The target is a bacterial regulatory protein of the TetR family, from Bacillales: MSDTSNNPSAIRSQEWLTDALLSLLEEKSFYKITIKEIAEQAVLDRSTFYRHFDSKNAVLERYLHQLAQEYLRRLDAGEIMDMGKVASIFITFWMENIDFIRIIRKNDLDSLLLKTFNKHLPSIHRLTENKFSYIISEENMEFALAFNAGGMWNILMKWVDSDFQHTYDDLIKAFEEITRFNYARQDMETKEK

The starting binder, 63 residues in two helices: MKEEIKKAIEIIDELIEIAEEEIKELKKIVKENNDDDVREIYFEVLRLKRALRWAKRQLKKLL

The two are predicted to dock like this:
């Protein structure tokens, strides 16, 4: 990333190119969108695009990073008392962004989304570790978070693929049952870390 | 009520049409002047159109 990527003018251009891509995604497949079209939509030239991004995938990655940051802010602000509340925040967040999730599924871009959010697992851990007790050892916590994130993602994708056959409450109930089953050890005796 | 939902959808469709006309005019101005303040307004209207389309979609689920 060049030093110019952090100045206000460069950030503004990156935001415009990102918004241009999002606007085009309302109208056509990601695979049919060209860099020329993104630049034209932002009313910028192609050289400006290449100063900030190597590819249209890089533009999408920037947007995914922004979504991840917003999700972290919601976790930080939330009253998290158990994994059910984490699931509630997760489902609510993605319901607000569900048209984008449909676009991701349609374009087979799931792995990019998962990769981006997995980069933030340490931050998710930090925001939740002091809010409730885990029965998983600290040395295995990163694996447990990755396992849970993967499961939550797979359930969300299944719900999208079923065209939302289940209700929000159905999903929350399912997550609560799965969480109880997977983390069934009560707070009877904790092993201090 | 379904009749009120249909009326709300019609209002949203009218707002989307207005937004589309404003987008067209703002884009022309940005092309002619390369004005970043107008470009920002252009993107604000684009985001508004996306929000309106999302709202319409949610209302249609109630029919």
């Amino acid at each position: 990333m060049s030093d110019t990527s952090n100045n206000p003018s460069a950030i503004r251009s990156q935001e415009w190119l990102t918004d241009a891509l999002l606007s085009l995604l309302e109208e056509k497949s990601f695979y049919k969108i060209t860099i020329k079209e993104i630049a034209e939509q932002a009313v910028l030239d192609r050289s400006t695009f290449y100063r900030h991004f190597d590819s249209k995938n890089a533009v999408l990655e920037r947007y995914l990073h922004q979504l991840a940051q917003e999700y972290l802010r919601r976790l930080d602000a939330g009253e998290i008392m158990d994994m059910g509340k984490v699931a509630s925040i997760f489902i609510t967040f993605w319901m607000e962004n569900i048209d984008f999730i449909r676009i991701i599924r349609k374009n087979d871009l799931d792995s990019l989304l998962l990769k981006t959010f997995n980069k933030h697992l340490p931050s998710i851990h930090r925001l939740t570790e002091n809010k409730f007790s885990y029965i998983i050892s600290e040395e295995n916590m990163e694996f447990a978070l990755a396992f849970n994130a993967g499961g939550m993602w797979n359930i969300l994708m299944k719900w999208v693929d079923s065209d939302f056959q289940h209700t929000y409450d159905d999903l929350i109930k399912a997550f609560e049952e799965i969480t109880r089953f997977n983390y069934a050890r009560q707070d009877m005796e904790t092993k201090e870390k | 009520m379904k009749e009120e939902i249909k009326k709300a959808i019609e209002i949203i469709d009218e707002l989307i049409e207005i937004a589309e006309e404003e987008i067209k005019e703002l884009k022309k101005i940005v092309k002619e002047n390369n004005d970043d303040d107008v470009r920002e307004i252009y993107f604000e209207v684009l985001r508004l159109k996306r929000a309106l389309r999302w709202a319409k979609r949610q209302l249609k689920k109630l029919l």

The site is mostly helical. Target W16, L22 and A42 offer nonpolar surface, as do V43 and L44 in a loop. Around them lie the target's acidic D19, E26, E27 and D99, polar S23 and Q41, and basic R12 and R102, with D163 and F164 in another loop.

The binder's first helix meets target V43 through K27, V30 and K31. Its second helix supplies the other contacts, from D36 to R57. Each round changes the template, meaning the best design so far. All structures are predicted, and every effect on binding is computed from them rather than measured.

## Round 1

Q: If we introduce V30A and R47Q, should we expect the binder to improve?

A: No, expect a decline. Binder V30 rests against target V43, which the shorter alanine scarcely reaches. On the second helix, glutamine reduces R47's salt bridge with target D19 to a hydrogen bond. Either loss could be responsible, and a new salt bridge from binder E40 to target R12 does not compensate. The template stays.

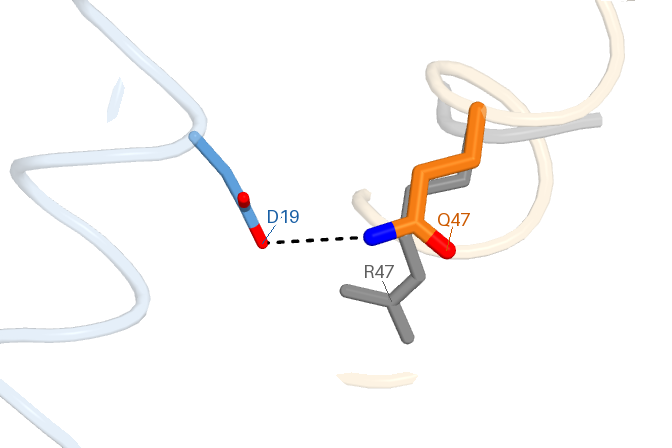
R47Q beside target D19, with the old side chain gray, the new one orange and the target blue. These views use one predicted model apiece and draw its polar contacts as dashes; the discussion ignores those that don't recur across predictions.

## Round 2

Q: With R39Y, R50M and R53F, would you call the binder stronger or weaker?

A: Much weaker, by prediction. In the template, R39 lies against target W16 and hydrogen-bonds to the backbone of target A42 and V43. R50 leans on target L22 and E26, and R53 grazes target E26 and E27. The variant cannot be placed reliably, so its contacts are unknown. Removing three positive charges opposite an acidic surface is a plausible cause, and we discard it.

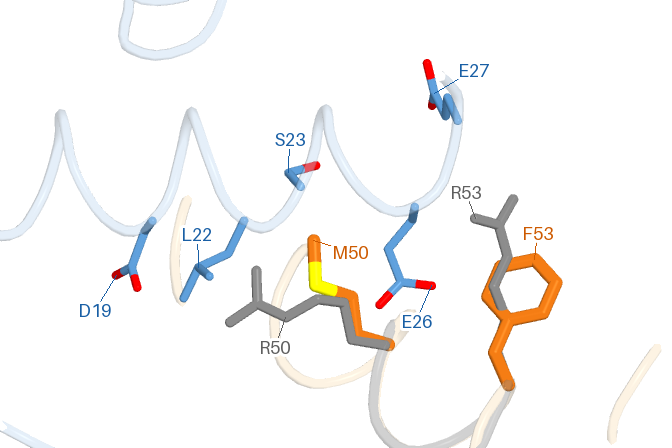
R50M and R53F, laid onto the template's pose, near target D19, L22, E26 and E27.

## Round 3

Q: Is the R53L variant a stronger binder?

A: No, it is predicted to bind about as well. Binder R53 only brushes target E26 and E27, so little seems to be lost when leucine makes no lasting contact. Elsewhere, binder K61 gains a salt bridge with target D163 while R57 loses one with target D99. We keep the template.

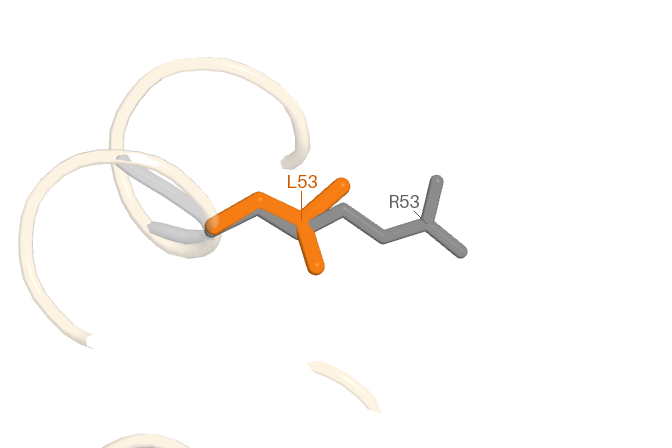
R53L, with the old binder laid onto the new pose and no target residue close enough to draw.

## Round 4

Q: R39W with F43S: good idea or bad idea for binding?

A: Bad idea; predicted binding drops sharply. Binder F43 covers target W16, D19, A20 and A42, a patch that small, polar serine would struggle to fill. Tryptophan, meanwhile, puts a rigid ring where R39 reaches for the target backbone. No dependable pose emerges, so these explanations are inferences, and neither change is kept.

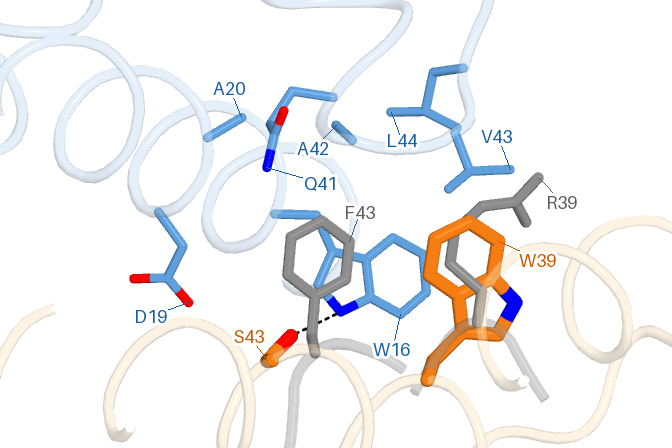
R39W and F43S near target W16, D19, A42 and V43.

## Round 5

Q: Is predicted binding lower or higher after R39Q?

A: Lower. Glutamine keeps the arginine's contact with target W16 and its hydrogen bonds to the backbone of target A42 and V43. Binder Y42 and W54 even gain contacts, so the contacts do not explain the decline. Arginine's charge or longer reach may matter, and R39 stays.

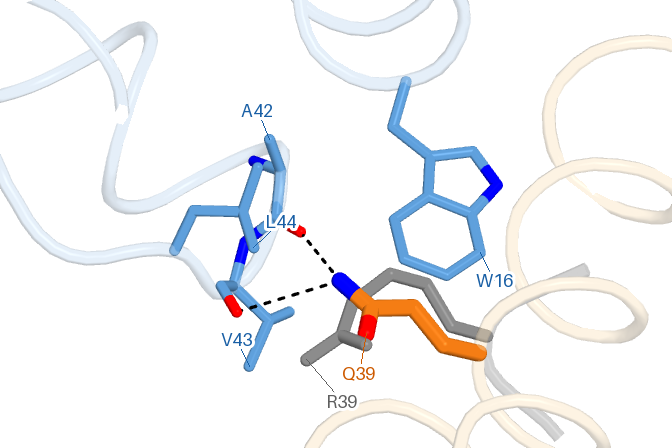
R39Q with target W16, A42, V43 and L44.

## Round 6

Q: Should we expect K27E and R39I to improve the binder?

A: No, expect a steep decline, with no trustworthy pose. Glutamate reverses the charge of binder K27, which lies along target V43. Isoleucine has no side-chain donor to replace R39's hydrogen bonds to the target backbone. We cannot divide the blame, and the template stands.

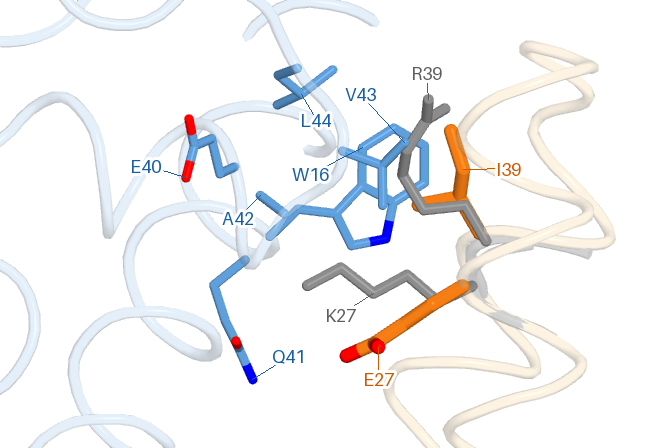
R39I and K27E, laid onto the template's pose, near target W16, E40, Q41 and V43.

## Round 7

Q: If we make D36E, F43L and R47L, is the result stronger or weaker?

A: Far weaker in the prediction, and the binder's position becomes uncertain. In the template, D36 and F43 both touch target W16, while R47 pairs with target D19. Leucine cannot form that salt bridge, but with the neighbors of target W16 also altered, no single cause stands out. All three are dropped.

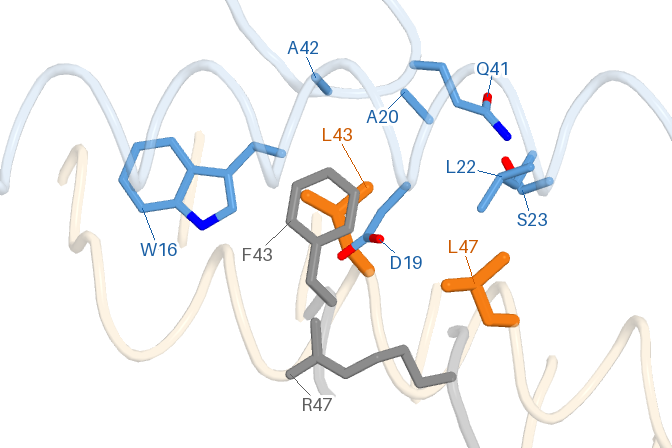
F43L and R47L near target W16, D19, A20 and A42.

## Round 8

Q: Is the variant with Y42M and W54S a stronger binder?

A: Yes, it is predicted to be stronger. Binder Y42 hydrogen-bonds to the backbone of target Q41, whereas flexible, nonpolar methionine settles against target A42 and V43. Bulky W54 hardly engages the target, but serine donates a hydrogen bond to target D99. Binder K27 also gains a hydrogen bond to target Q41. Either change could drive the gain, and both enter the template.

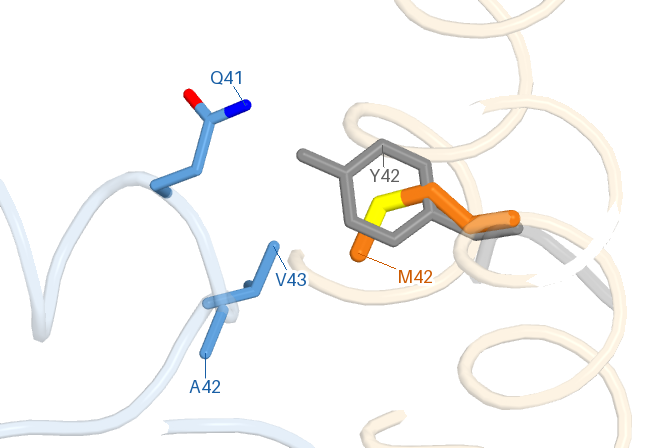
Y42M beside target Q41, A42 and V43.

## Round 9

Q: Is L46M a good idea or a bad one?

A: Neither, really. Predicted binding holds steady. In this template, binder L46 only skims target S23 and Q41, and methionine does the same. One nonpolar side chain replaces another without gaining a contact, so the template is unchanged.

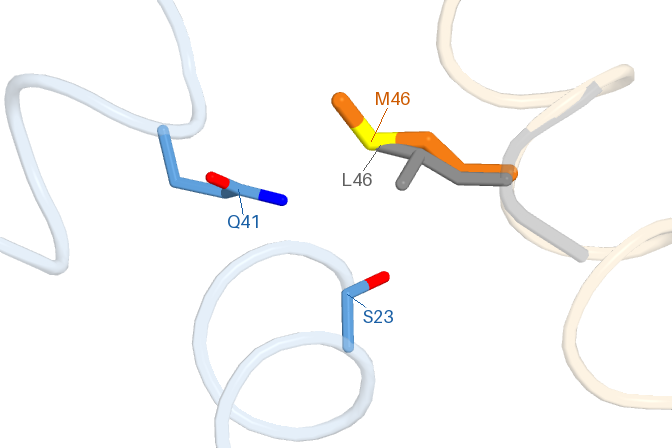
L46M near target S23 and Q41.

## Round 10

Q: Is binding lower or higher after L46M, R53L and K61R together?

A: Higher, by prediction. Binder M46 now rests on target Q41. R53, which in this template forms salt bridges with target E26 and E27, gives way to a leucine lying against target E26. Near the binder's end, R61 keeps the lysine's salt bridge with target D163, adds contact with target F164 and avoids the close approach to positive target R102.

L46M and R53L each made little difference alone, the latter on an earlier template. That hints at K61R or the combination, but K61R is not tested alone. All three join the template.

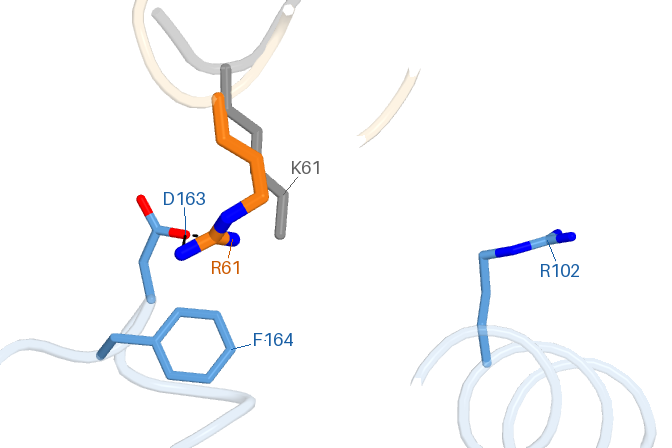
K61R with target R102, D163 and F164.

## Round 11

Q: If we introduce L26T, K27R and N33T, should we expect an improvement?

A: No, expect no meaningful change. Binder positions 26 and 33 make no persistent target contact before or after. K27 hydrogen-bonds to target Q41 and lies against target Q41 and V43, while arginine bonds to the backbone of target E40 and Q41. One long, positive donor seems able to replace another. The template stays.

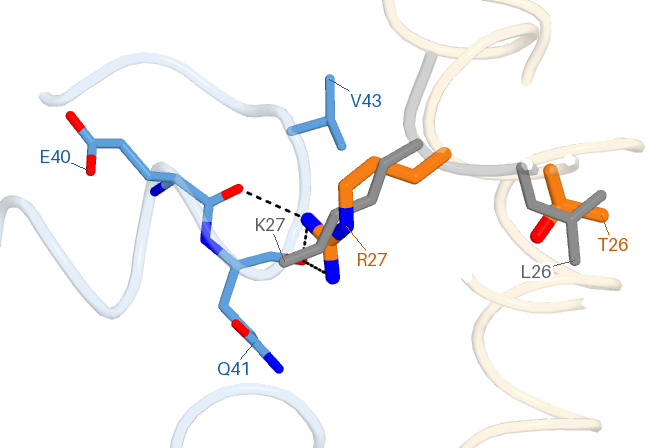
K27R and L26T, with target E40, Q41 and V43.

## Round 12

Q: Would you call the K27L variant stronger or weaker?

A: Much weaker, as modelled. Leucine cannot make the lysine's hydrogen bond to target Q41 and only grazes target V43. Binder K31 and M42 also lose their hold on target V43, and M42 leaves target A42, despite a new salt bridge from binder D37 to target R12. K27 appears to steady this whole corner, so we keep it.

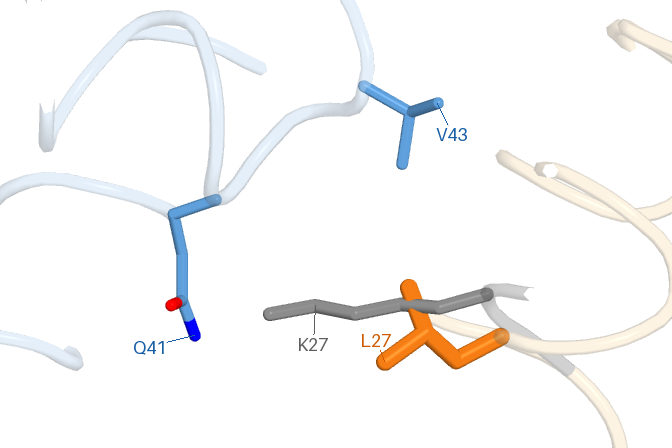
K27L beside target Q41 and V43.

## Round 13

Q: Is the M42D variant a stronger binder?

A: No, it is predicted to be weaker. Binder M42 covers target A42 and V43, but aspartate merely brushes target Q41. Binder K31 loses target V43 too. A short, charged side chain probably suits this nonpolar patch poorly, and methionine stays.

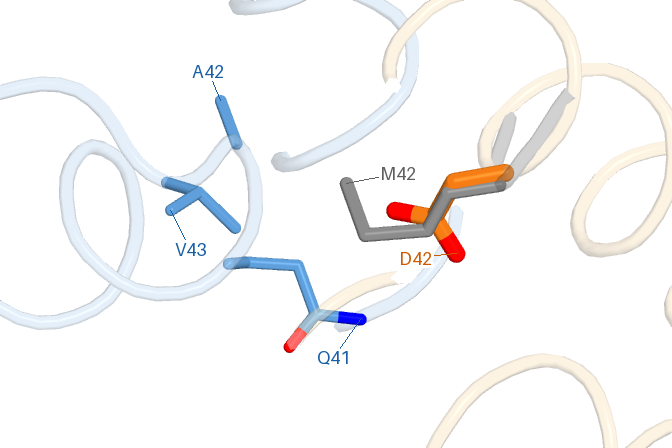
M42D with target Q41, A42 and V43.

## Round 14

Q: What about F43I: good idea or bad idea?

A: Good idea; predicted affinity rises. Isoleucine keeps the phenylalanine's contacts with target W16 and D19 but gives up target A20 and A42. Binder R39 now reaches target L44, while R50 loses a hydrogen bond to target S23. The contacts alone do not clearly explain the gain, though a compact, branched side chain may let the helix sit better. The earlier F43L came with two other changes, so it is no clean comparison. I43 enters the template.

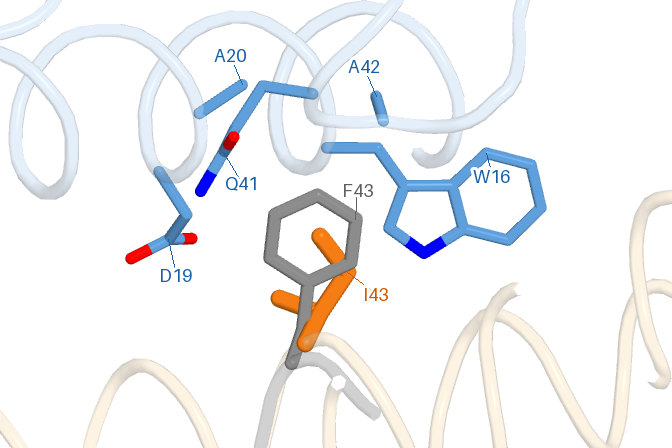
F43I with target W16, D19, A20 and A42.

## Round 15

Q: Does R57D leave binding lower or higher?

A: Lower, in the prediction. Binder R57 sits near positive target R102, so an acid might look attractive. But R57 also forms salt bridges with target E26 and D99. Aspartate loses both and simply rests against target R102, while binder S54 loses its bond to target D99. The two acids seem to outweigh the one base, and R57 stays.

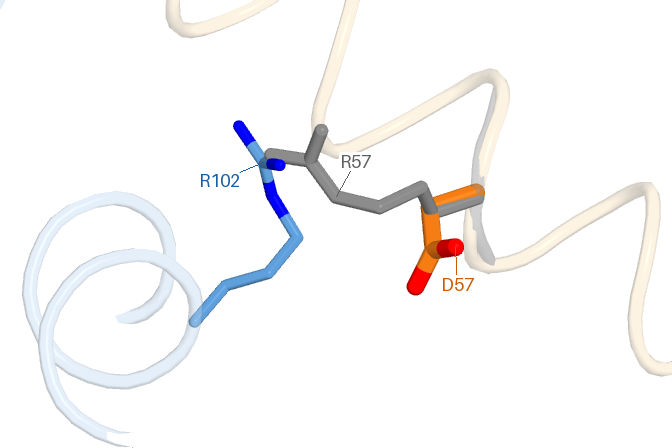
R57D near target R102, with the old binder laid onto the new pose.

## Round 16

Q: Should we expect the binder to improve with R39H?

A: No, expect a decline. Histidine still touches target W16 and L44 and adds side contact with target V43. However, of arginine's hydrogen bonds to the backbone of target A42 and V43, it keeps only the first. Since glutamine kept both and also fell short, length and positive charge together may be what counts. We retain R39.

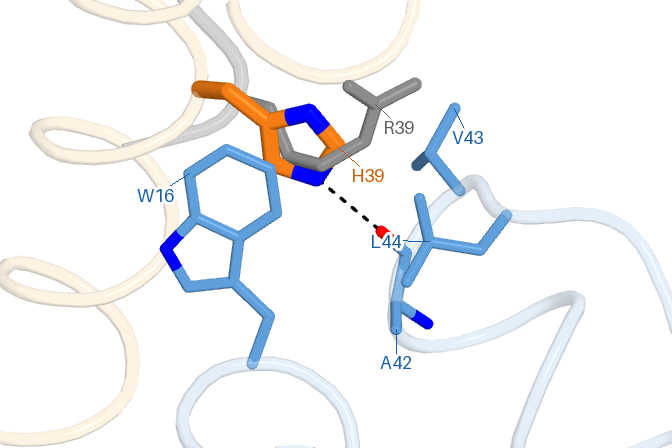
R39H with target W16, A42, V43 and L44.

## Round 17

Q: With V30S, K31L and L53F, is the result stronger or weaker?

A: Predicted to be much weaker. Yet binder positions 30 and 31 still touch target V43, and position 53 still touches target E26. Binder R39 loses target L44 and R57 loses its packing against target R102, but these shifts hardly explain so large a fall. Polar serine may be a poor partner for target V43, although nothing isolates it. The template stands.

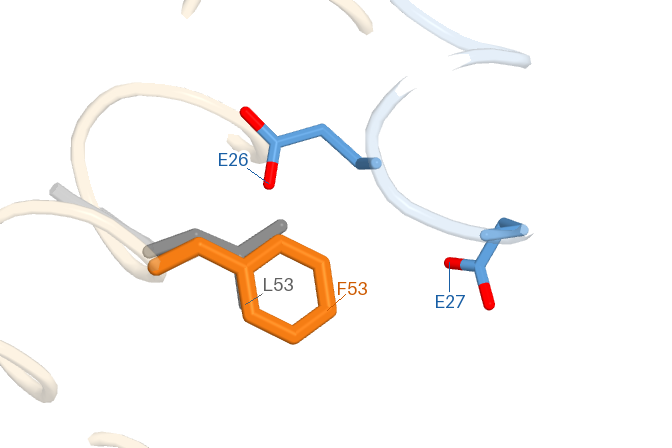
L53F beside target E26 and E27.

## Round 18

Q: Does the variant with I43Y and R50N bind more strongly?

A: No, it is predicted to bind far more weakly, and no reliable pose is found. Tyrosine puts a large, hydroxyl-bearing ring where binder I43 meets target W16 and D19. Short, neutral asparagine replaces R50, which forms a salt bridge and a backbone hydrogen bond with target D19 and lies along target L22 and E26. Either could disrupt the interface, and neither is kept.

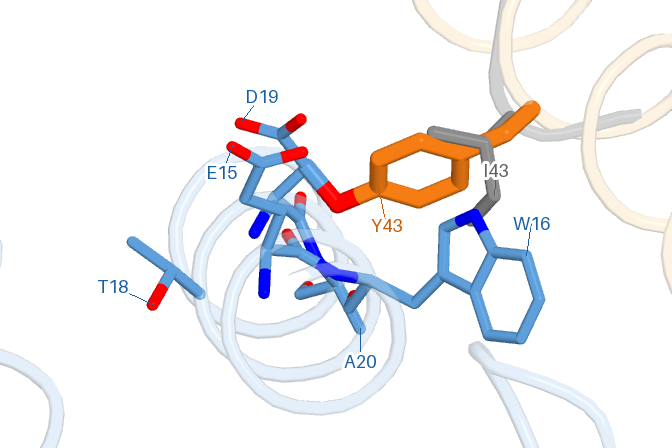
I43Y near target E15, W16, T18, D19 and A20.

## The resulting design

The best design is the template from round 14: MKEEIKKAIEIIDELIEIAEEEIKELKKIVKENNDDDVREIMIEVMRLKRALLSAKRQLKRLL

It carries Y42M, F43I, L46M, R53L, W54S and K61R. Its modelled interface is confident, and its predicted binding is far better than the starting binder's.

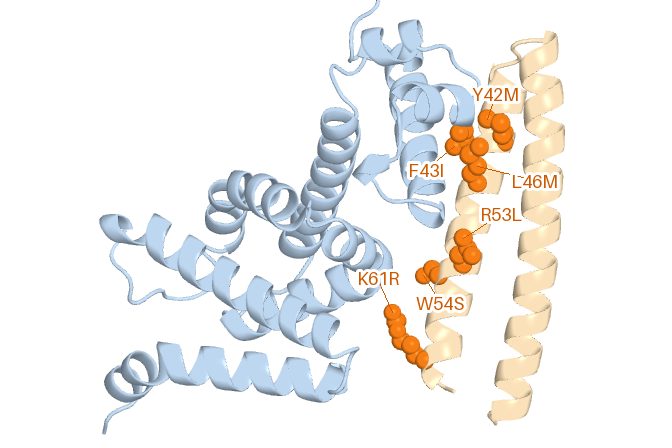
The final complex, with the target pale blue, the binder pale orange and the side chains that differ from the start as orange spheres.

## What this target wants

The predictions favor positive side chains along the target's acidic face: binder R47 and R50 at target D19, K49 at target E27, and R57 between target E26 and D99. Of these, only R57 is tested alone. They also favor arginine at binder position 39, reaching past target W16 to the loop backbone, and a long, positive donor at position 27 beside target Q41.

Nonpolar contact fills the space between, with binder M42 and V30 against target V43 and compact I43 against target W16. Binder M46, L53, S54 and R61 belong to favorable combinations, without individual credit.

The predictions argue against replacing binder R39, putting leucine at position 27, or placing aspartate at 42 or 57. Every variant that removes several of the interface's positive charges at once also fares much worse.